# Designing a minibinder against kinetochore protein SPC25

Target, SPC25 from fabids: MASICDTDIPLQLKNIDAFFASYRNSLQSITATAIKTARSQSQLTDVKAKLREAEDELVKALAVKTRREAKRMALKDSIASVKERVEVMKTKIQRQRSKCEECASVVSQHRLVLAASEQKSSESNELKDEAQEAISWYNRILGFHVEGGHGVKFTFKNIDENNPNEEFCFTIRHEDDMYTLLNCEPSLKDIDKLIHELNKTNGLFKFVRTMRRKFQEAVTQGSSRLKLVMLQSSRPCQGERI

Starting binder: MSSAEERLERLRFYKKILQRMLRSFEKEFEEDEDGSPESIIELILWMIFFIFMLLYVEIELEEAEEEERRRRR

This is the structural model for those sequences.
Amino acid sequence: MASICDTDIPLQLKNIDAFFASYRNSLQSITATAIKTARSQSQLTDVKAKLREAEDELVKALAVKTRREAKRMALKDSIASVKERVEVMKTKIQRQRSKCEECASVVSQHRLVLAASEQKSSESNELKDEAQEAISWYNRILGFHVEGGHGVKFTFKNIDENNPNEEFCFTIRHEDDMYTLLNCEPSLKDIDKLIHELNKTNGLFKFVRTMRRKFQEAVTQGSSRLKLVMLQSSRPCQGERI
Amino acid sequence: MSSAEERLERLRFYKKILQRMLRSFEKEFEEDEDGSPESIIELILWMIFFIFMLLYVEIELEEAEEEERRRRR
């Protein structure tokens, strides 16, 4: 009796212990798998964050590249514009050189005439007549006329499209390295400023062109105002020259 | 002052202004930033005009100076 019961009880206890050991091992395996899964999820989160960071850096790099290429294209366009201006300036210089050569030829002919001149008053009269004809032609083409006296008078025509023969003029004198205005018909509001600039720069040609533009502007601004002023009596400095 | 001396003084002054115009033209050519072909042609016409004006005044001045020399001799 003790043999049968004694052997059966120890075997059953051993099987129970084996079962609990196996169960304990399964719980440890499940726990280990859960920890591994949690680490894998954390690694996935880290990889996703790194990917997003790399994507952001790529977008920034592409934006910089695009901006640099746009700047390069804009610079190429600016270079092309400057090249076009340089070619126009080269053409202008070549034409000016050709005109300077023609002018030098005319001056040289004049100097030869002056050097030989004591017996050739009829040749001098012919040259003077040719110059006068050329001047008359340019007066008509340019709508512009210059007269010497105590001052130099500059007269413009073709300023007013509605009255192309109306004369606009001014007279200047140069003494003691200073330009002074002797007369301006019609009066211009900013004339003192223009004379001051002329004296600063000695830009006489620029001044003459600016005066023409100012006369044109006065007519354009004041077509109605000029009619109103004429109805109200003009100031004496606007008198016509005849 | 005589009428002949007044004419000489006026002609010398006129020549001076025309010479200043031509010098000023050269400076404005350097400042022209928008040198269109039409603008360049206009500038050349102005230059030719002032050269013919200067030629005319030089001839008149030489005549006046010769007349003055003959008067004094």

All structures and binding outcomes described here come from computational prediction, not from measurement.

Variant 1. The substitution E to P at binder position 58 is predicted to be severely damaging. Neither side chain, here in the second helix, has a lasting contact with the target. Proline, however, lacks a backbone NH and tends to kink helices, which probably explains why distant contacts suffer. The binder shifts, its K16 and E28 lose hydrogen bonds to the backbone of target H174 and K206, and its F50 leaves target F144. The starting design remains the parent sequence.

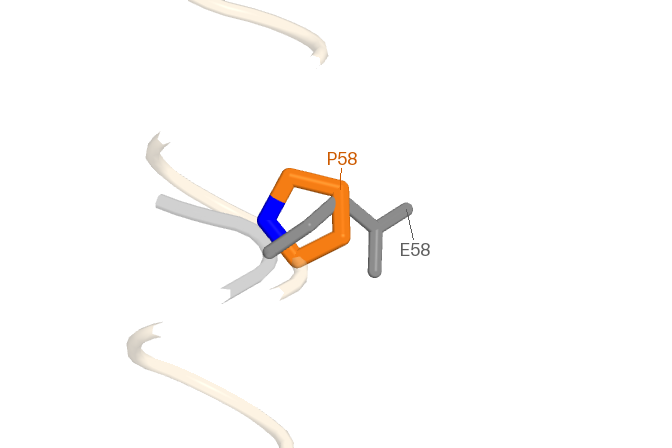
E to P at position 58, with the old side chain gray and the new one orange; target residues, blue in these close-ups, are too distant to appear. Only one of the repeated predictions is pictured each time, with dashes for its possible hydrogen bonds; the text goes by what most predictions agree on, which may be fewer bonds.

Variant 2. With W to Y at position 46, predicted affinity increases. In the binder's second helix, tryptophan lies against the hydrophobic target residues L142, F144, F205 and V208. Tyrosine keeps all but V208, and the binder repositions. The smaller ring may settle more comfortably on this patch, although the contacts alone do not explain the gain. This variant becomes the parent sequence.

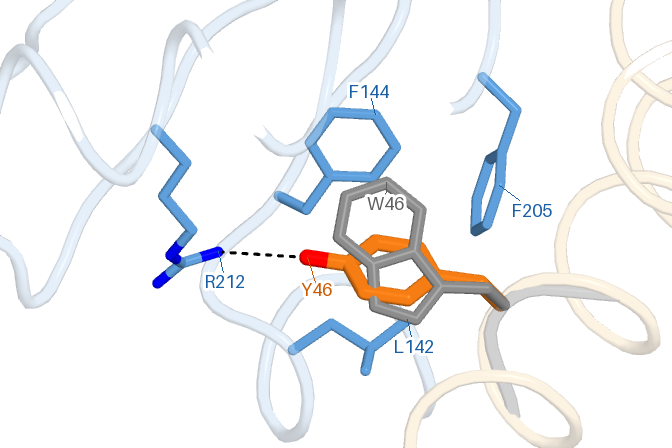
W to Y at position 46, with target L142, F144, F205 and R212.

Variant 3. I to V at position 40 is predicted to be tolerated. Neither residue engages the target consistently, and valine is a similar branched hydrophobe, only shorter. The binder moves and its R20 loses a hydrogen bond to target H174, at no evident cost. The parent sequence is kept.

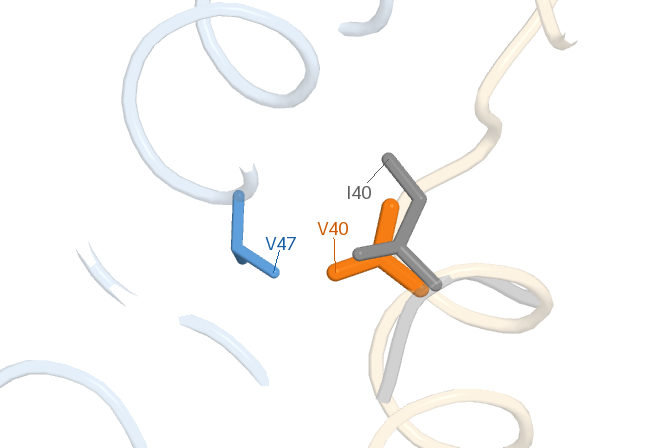
I to V at position 40, with target V47.

Variant 4. E to Y at position 66 leaves predicted affinity about the same. Late in the second helix, the aromatic ring finds no stable partner on the target, just as the glutamate found none. The bond from binder R20 to target H174 again disappears, suggesting that it contributes little. The substitution is dropped.

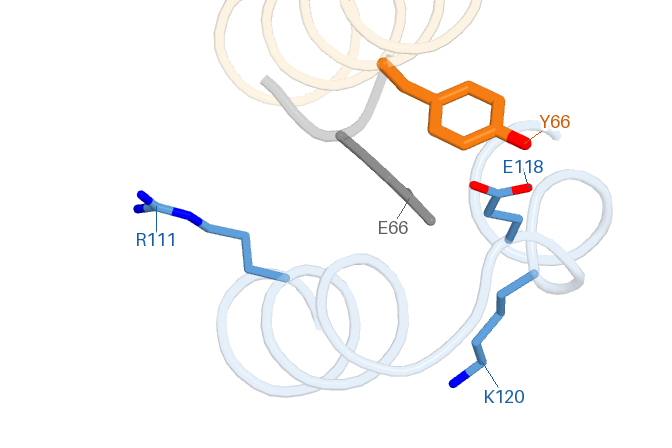
E to Y at position 66, with target R111, E118 and K120.

Variant 5. The calculation is indifferent to F to I at position 49. The phenylalanine, in the second helix, spans target Y138, L142, F144 and V146, whereas isoleucine reaches only Y138 and N139. Binder M53 now meets V146, perhaps compensating for the missing ring, while binder E28 loses its salt bridge to target R209. The parent sequence keeps F49.

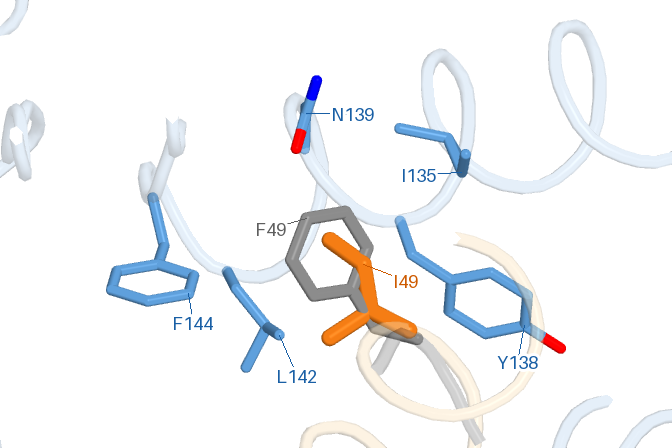
F to I at position 49, with target I135, Y138, N139, L142 and F144.

Variant 6. E to D at position 65 is expected neither to help nor to hurt. This second-helix side chain shortens but keeps its charge, and neither version holds on to the target. As the binder shifts, its I59 gains contact with target S124, its E60 stops packing against K128, and its R20 loses the bond to H174. The parent sequence is unchanged.

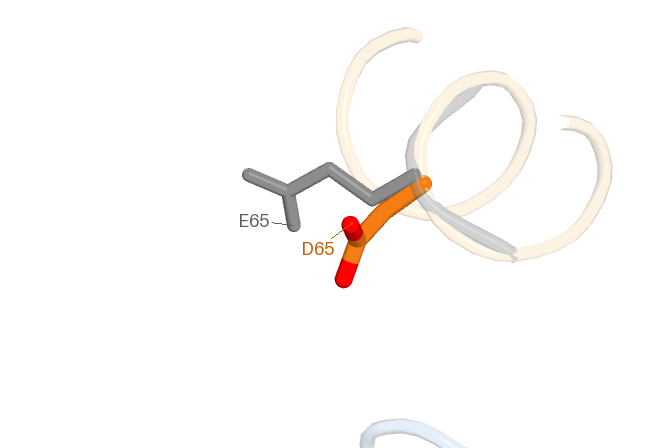
E to D at position 65, with no target residue near enough to show.

Variant 7. F to G at position 13, K to R at position 16 and R to L at position 20 are together predicted to be tolerated. All lie in the first helix. Glycine gives up the ring's contacts with target G151, V152, R173 and H174. Arginine at 16 still bonds to the H174 backbone, while leucine at 20 rests against H174 and Y179 but cannot form the old hydrogen bonds to them or to N202. New contacts from binder I17, I41 and L45 to target H174, C100 and C103, respectively, may offset these losses. None of the substitutions is kept.

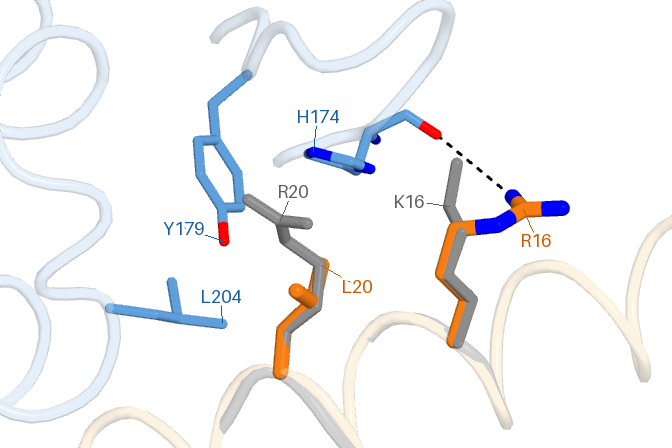
R to L at position 20 and K to R at position 16, with target H174, Y179 and L204.

Variant 8. Predicted affinity holds steady with E to G at position 62. Neither residue makes a persistent target contact. Glycine usually weakens a helix, but the second helix seems to accommodate it here, and in the adjusted pose binder Y56 gains a hydrogen bond to target Q132. The parent sequence stays as it is.

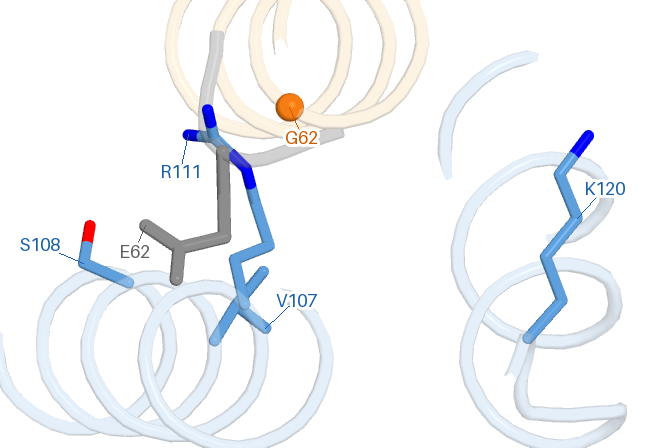
E to G at position 62, with target V107, S108, R111 and K120.

Variant 9. The combination of E to L at position 28, L to Y at position 55 and E to D at position 60 is disfavored by the calculation. In the first helix, leucine still touches target F205 but cannot reproduce the glutamate's hydrogen bond to the K206 backbone or its salt bridge to R209. In the second, tyrosine at 55 loses target A131, which binder Y56 picks up, and the shorter aspartate keeps its salt bridge to K128 without packing against it. No single substitution can be blamed, and variant 5 lost the R209 bridge without a net penalty. The set is discarded.

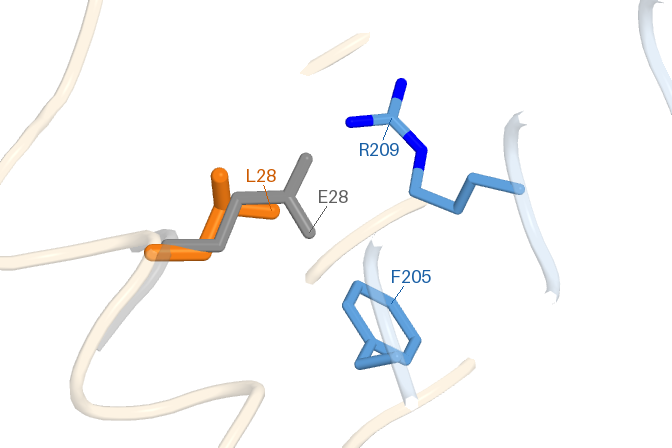
E to L at position 28, with target F205 and R209.

Variant 10. F to I at position 25 is predicted to be advantageous. Both side chains pack from the first helix against target F205, so the benefit may come from a compact hydrophobe letting the binder sit differently. In the new pose, binder F50 reaches target V146, while binder R20 loses its bond to H174, S24 leaves G203 and L43 leaves R209. This variant is the new parent sequence.

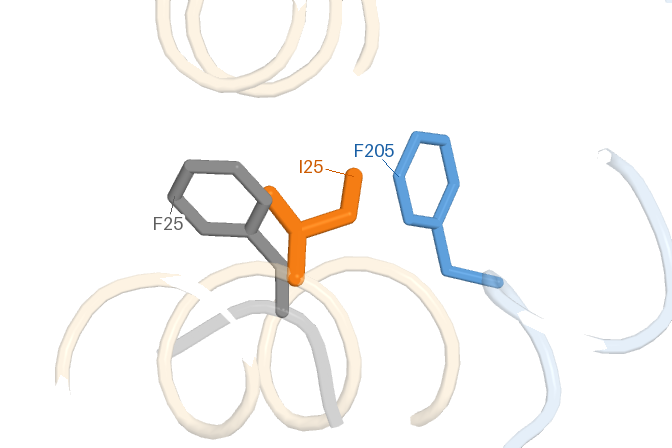
F to I at position 25, with target F205.

Variant 11. L to M at position 45 makes little difference to predicted affinity. The longer, flexible methionine extends this second-helix contact from target Y138 to I141 and L142, and binder F52 gains I135. Touching more hydrophobic surface does not necessarily mean a better fit. The parent sequence retains leucine.

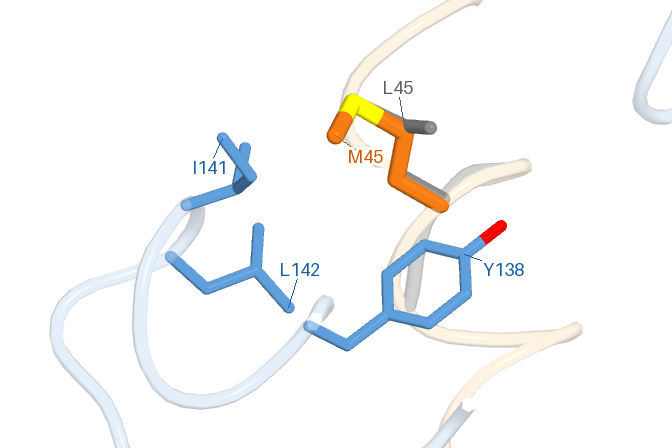
L to M at position 45, with target Y138, I141 and L142.

Variant 12. E to R at position 62 is predicted to be neutral. Glutamate now only grazes target S117, whereas arginine lies against K120 and hydrogen bonds to S124. Meanwhile, binder R20 stops packing on target H174. With glutamate, glycine and arginine all faring similarly, position 62 appears permissive. The substitution is not carried forward.

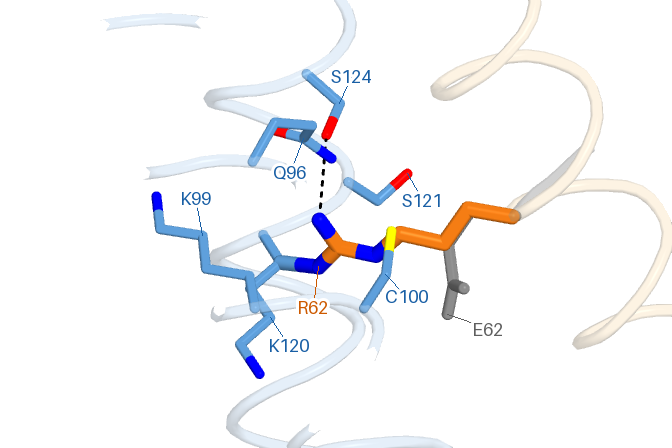
E to R at position 62, with target Q96, K99, C100, K120, S121 and S124.

Variant 13. R to N at position 10, F to A at position 13 and F to Q at position 29 together leave predicted affinity essentially unchanged. Of these first-helix residues, asparagine keeps the contact with target G149, alanine loses the ring's contacts with G151, V152, R173 and H174, and position 29 stays unengaged. Binder K16 loses a bond to H174, but binder R20 gains a salt bridge to target D177, and F52 and M53 gain I135 and V146, respectively. As in variant 7, F13 seems replaceable when other contacts form. The parent sequence stands.

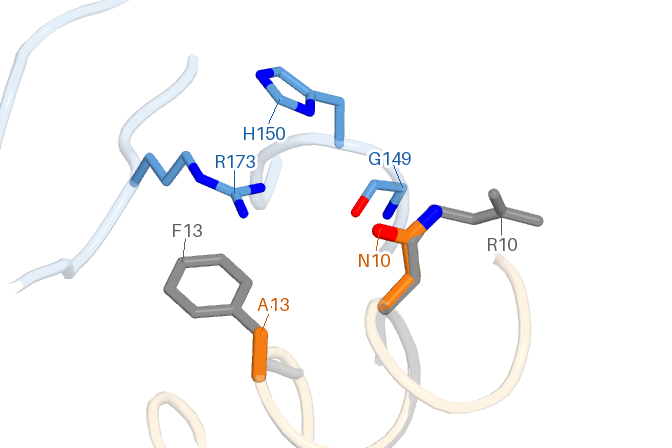
F to A at position 13 and R to N at position 10, with target G149, H150 and R173.

Variant 14. On its own, R to N at position 10 is predicted to be tolerated. Although the pose changes, asparagine touches G149 in a target loop just as arginine does, so length and positive charge seem unnecessary here. The parent sequence keeps R10.

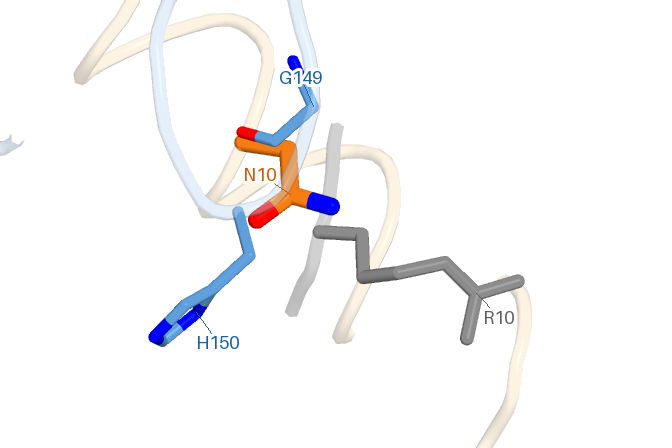
R to N at position 10, with target G149 and H150.

Variant 15. Q to E at position 19, Y to D at position 46 and F to L at position 49 are jointly expected to have little effect. Position 19, in the first helix, remains out of steady contact. Aspartate at 46 still meets target L142 and F205 but loses F144, and leucine at 49 trades V146 for I135. Binder E28 loses its bond to the K206 backbone. A charge beside hydrophobic residues is usually costly, but new packing by binder E28, F52 and M53 may compensate. These substitutions are not adopted.

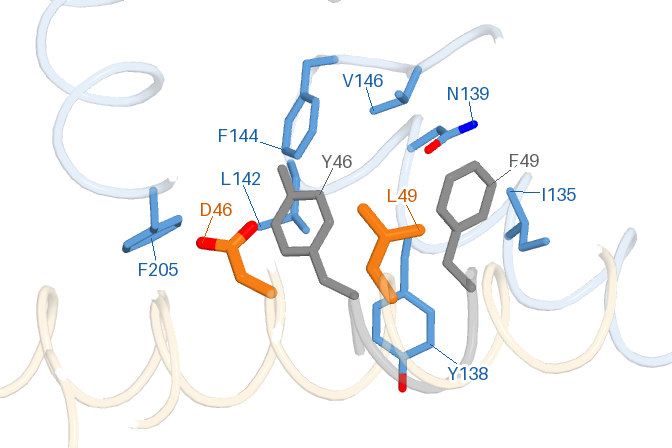
F to L at position 49 and Y to D at position 46, with target I135, Y138, N139, L142, F144, V146 and F205.

Variant 16. R to N at position 10, Y to F at position 14 and I to E at position 51 are together favored by the calculation. Asparagine again touches target G149. Without the hydroxyl, F14 loses a hydrogen bond to the V146 backbone but still packs against V146, E147, G148 and V152. In the second helix, E51 meets target L114, where isoleucine had no steady partner, and binder I48 and F52 reach V107 and H110 on that same target helix. Binder K16 gains packing on H174, while E28 loses its bonds to K206 and R209. Since N10 alone was neutral, the gain probably involves F14, E51 or both. All three substitutions are kept.

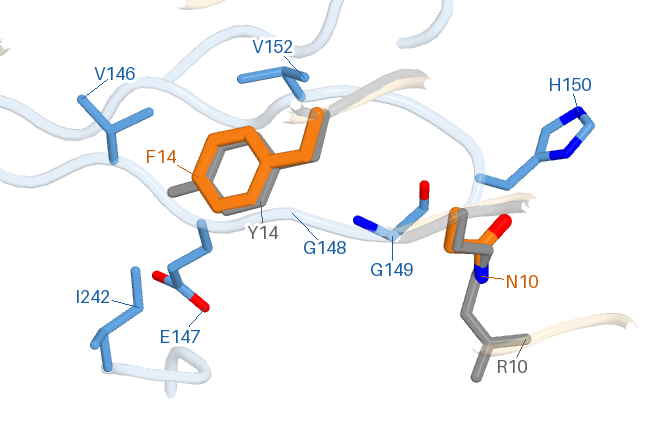
Y to F at position 14 and R to N at position 10, with target V146, E147, G148, G149, H150, V152 and I242.

Variant 16 is the best design overall. It carries N10, F14, I25, Y46 and E51, has a confidently modelled interface, and is predicted to bind far better than the starting design.

Final binder: MSSAEERLENLRFFKKILQRMLRSIEKEFEEDEDGSPESIIELILYMIFFEFMLLYVEIELEEAEEEERRRRR

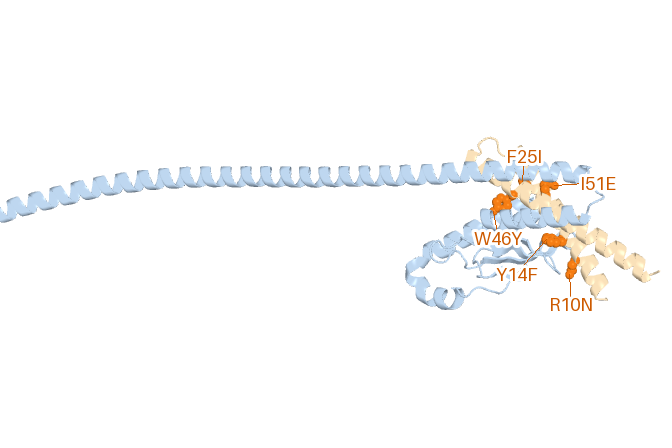
The final complex, with the target pale blue, the binder pale orange and the substituted side chains as orange spheres.

The predictions favor a largely hydrophobic interface spread over both binder helices. In the first, F14 and I17 cover target V152, while M21 and I25 meet F205, with isoleucine preferred to phenylalanine at 25. In the second, Y46, F49 and F50 cover the patch around target L142, F144 and V146. Tyrosine is preferred to tryptophan at 46, and 49 accepts aliphatic hydrophobes. Binder I48, F52, M53 and Y56 continue the packing along the target helices bearing V107, L114, I135 and Y138.

Polar side chains line the edges: binder S24 bonds to the backbone of target L204 and F205, K16 and R20 bond to H174 and Y179, E42 pairs with R209, and E60 and E63 pair with K128. Several hydrogen bonds prove expendable in the models, and positions 10, 40, 62, 65 and 66 tolerate the changes tried. The predictions argue against proline within the second helix, against combining L28, Y55 and D60, and against assuming that a larger side chain or an extra contact will help.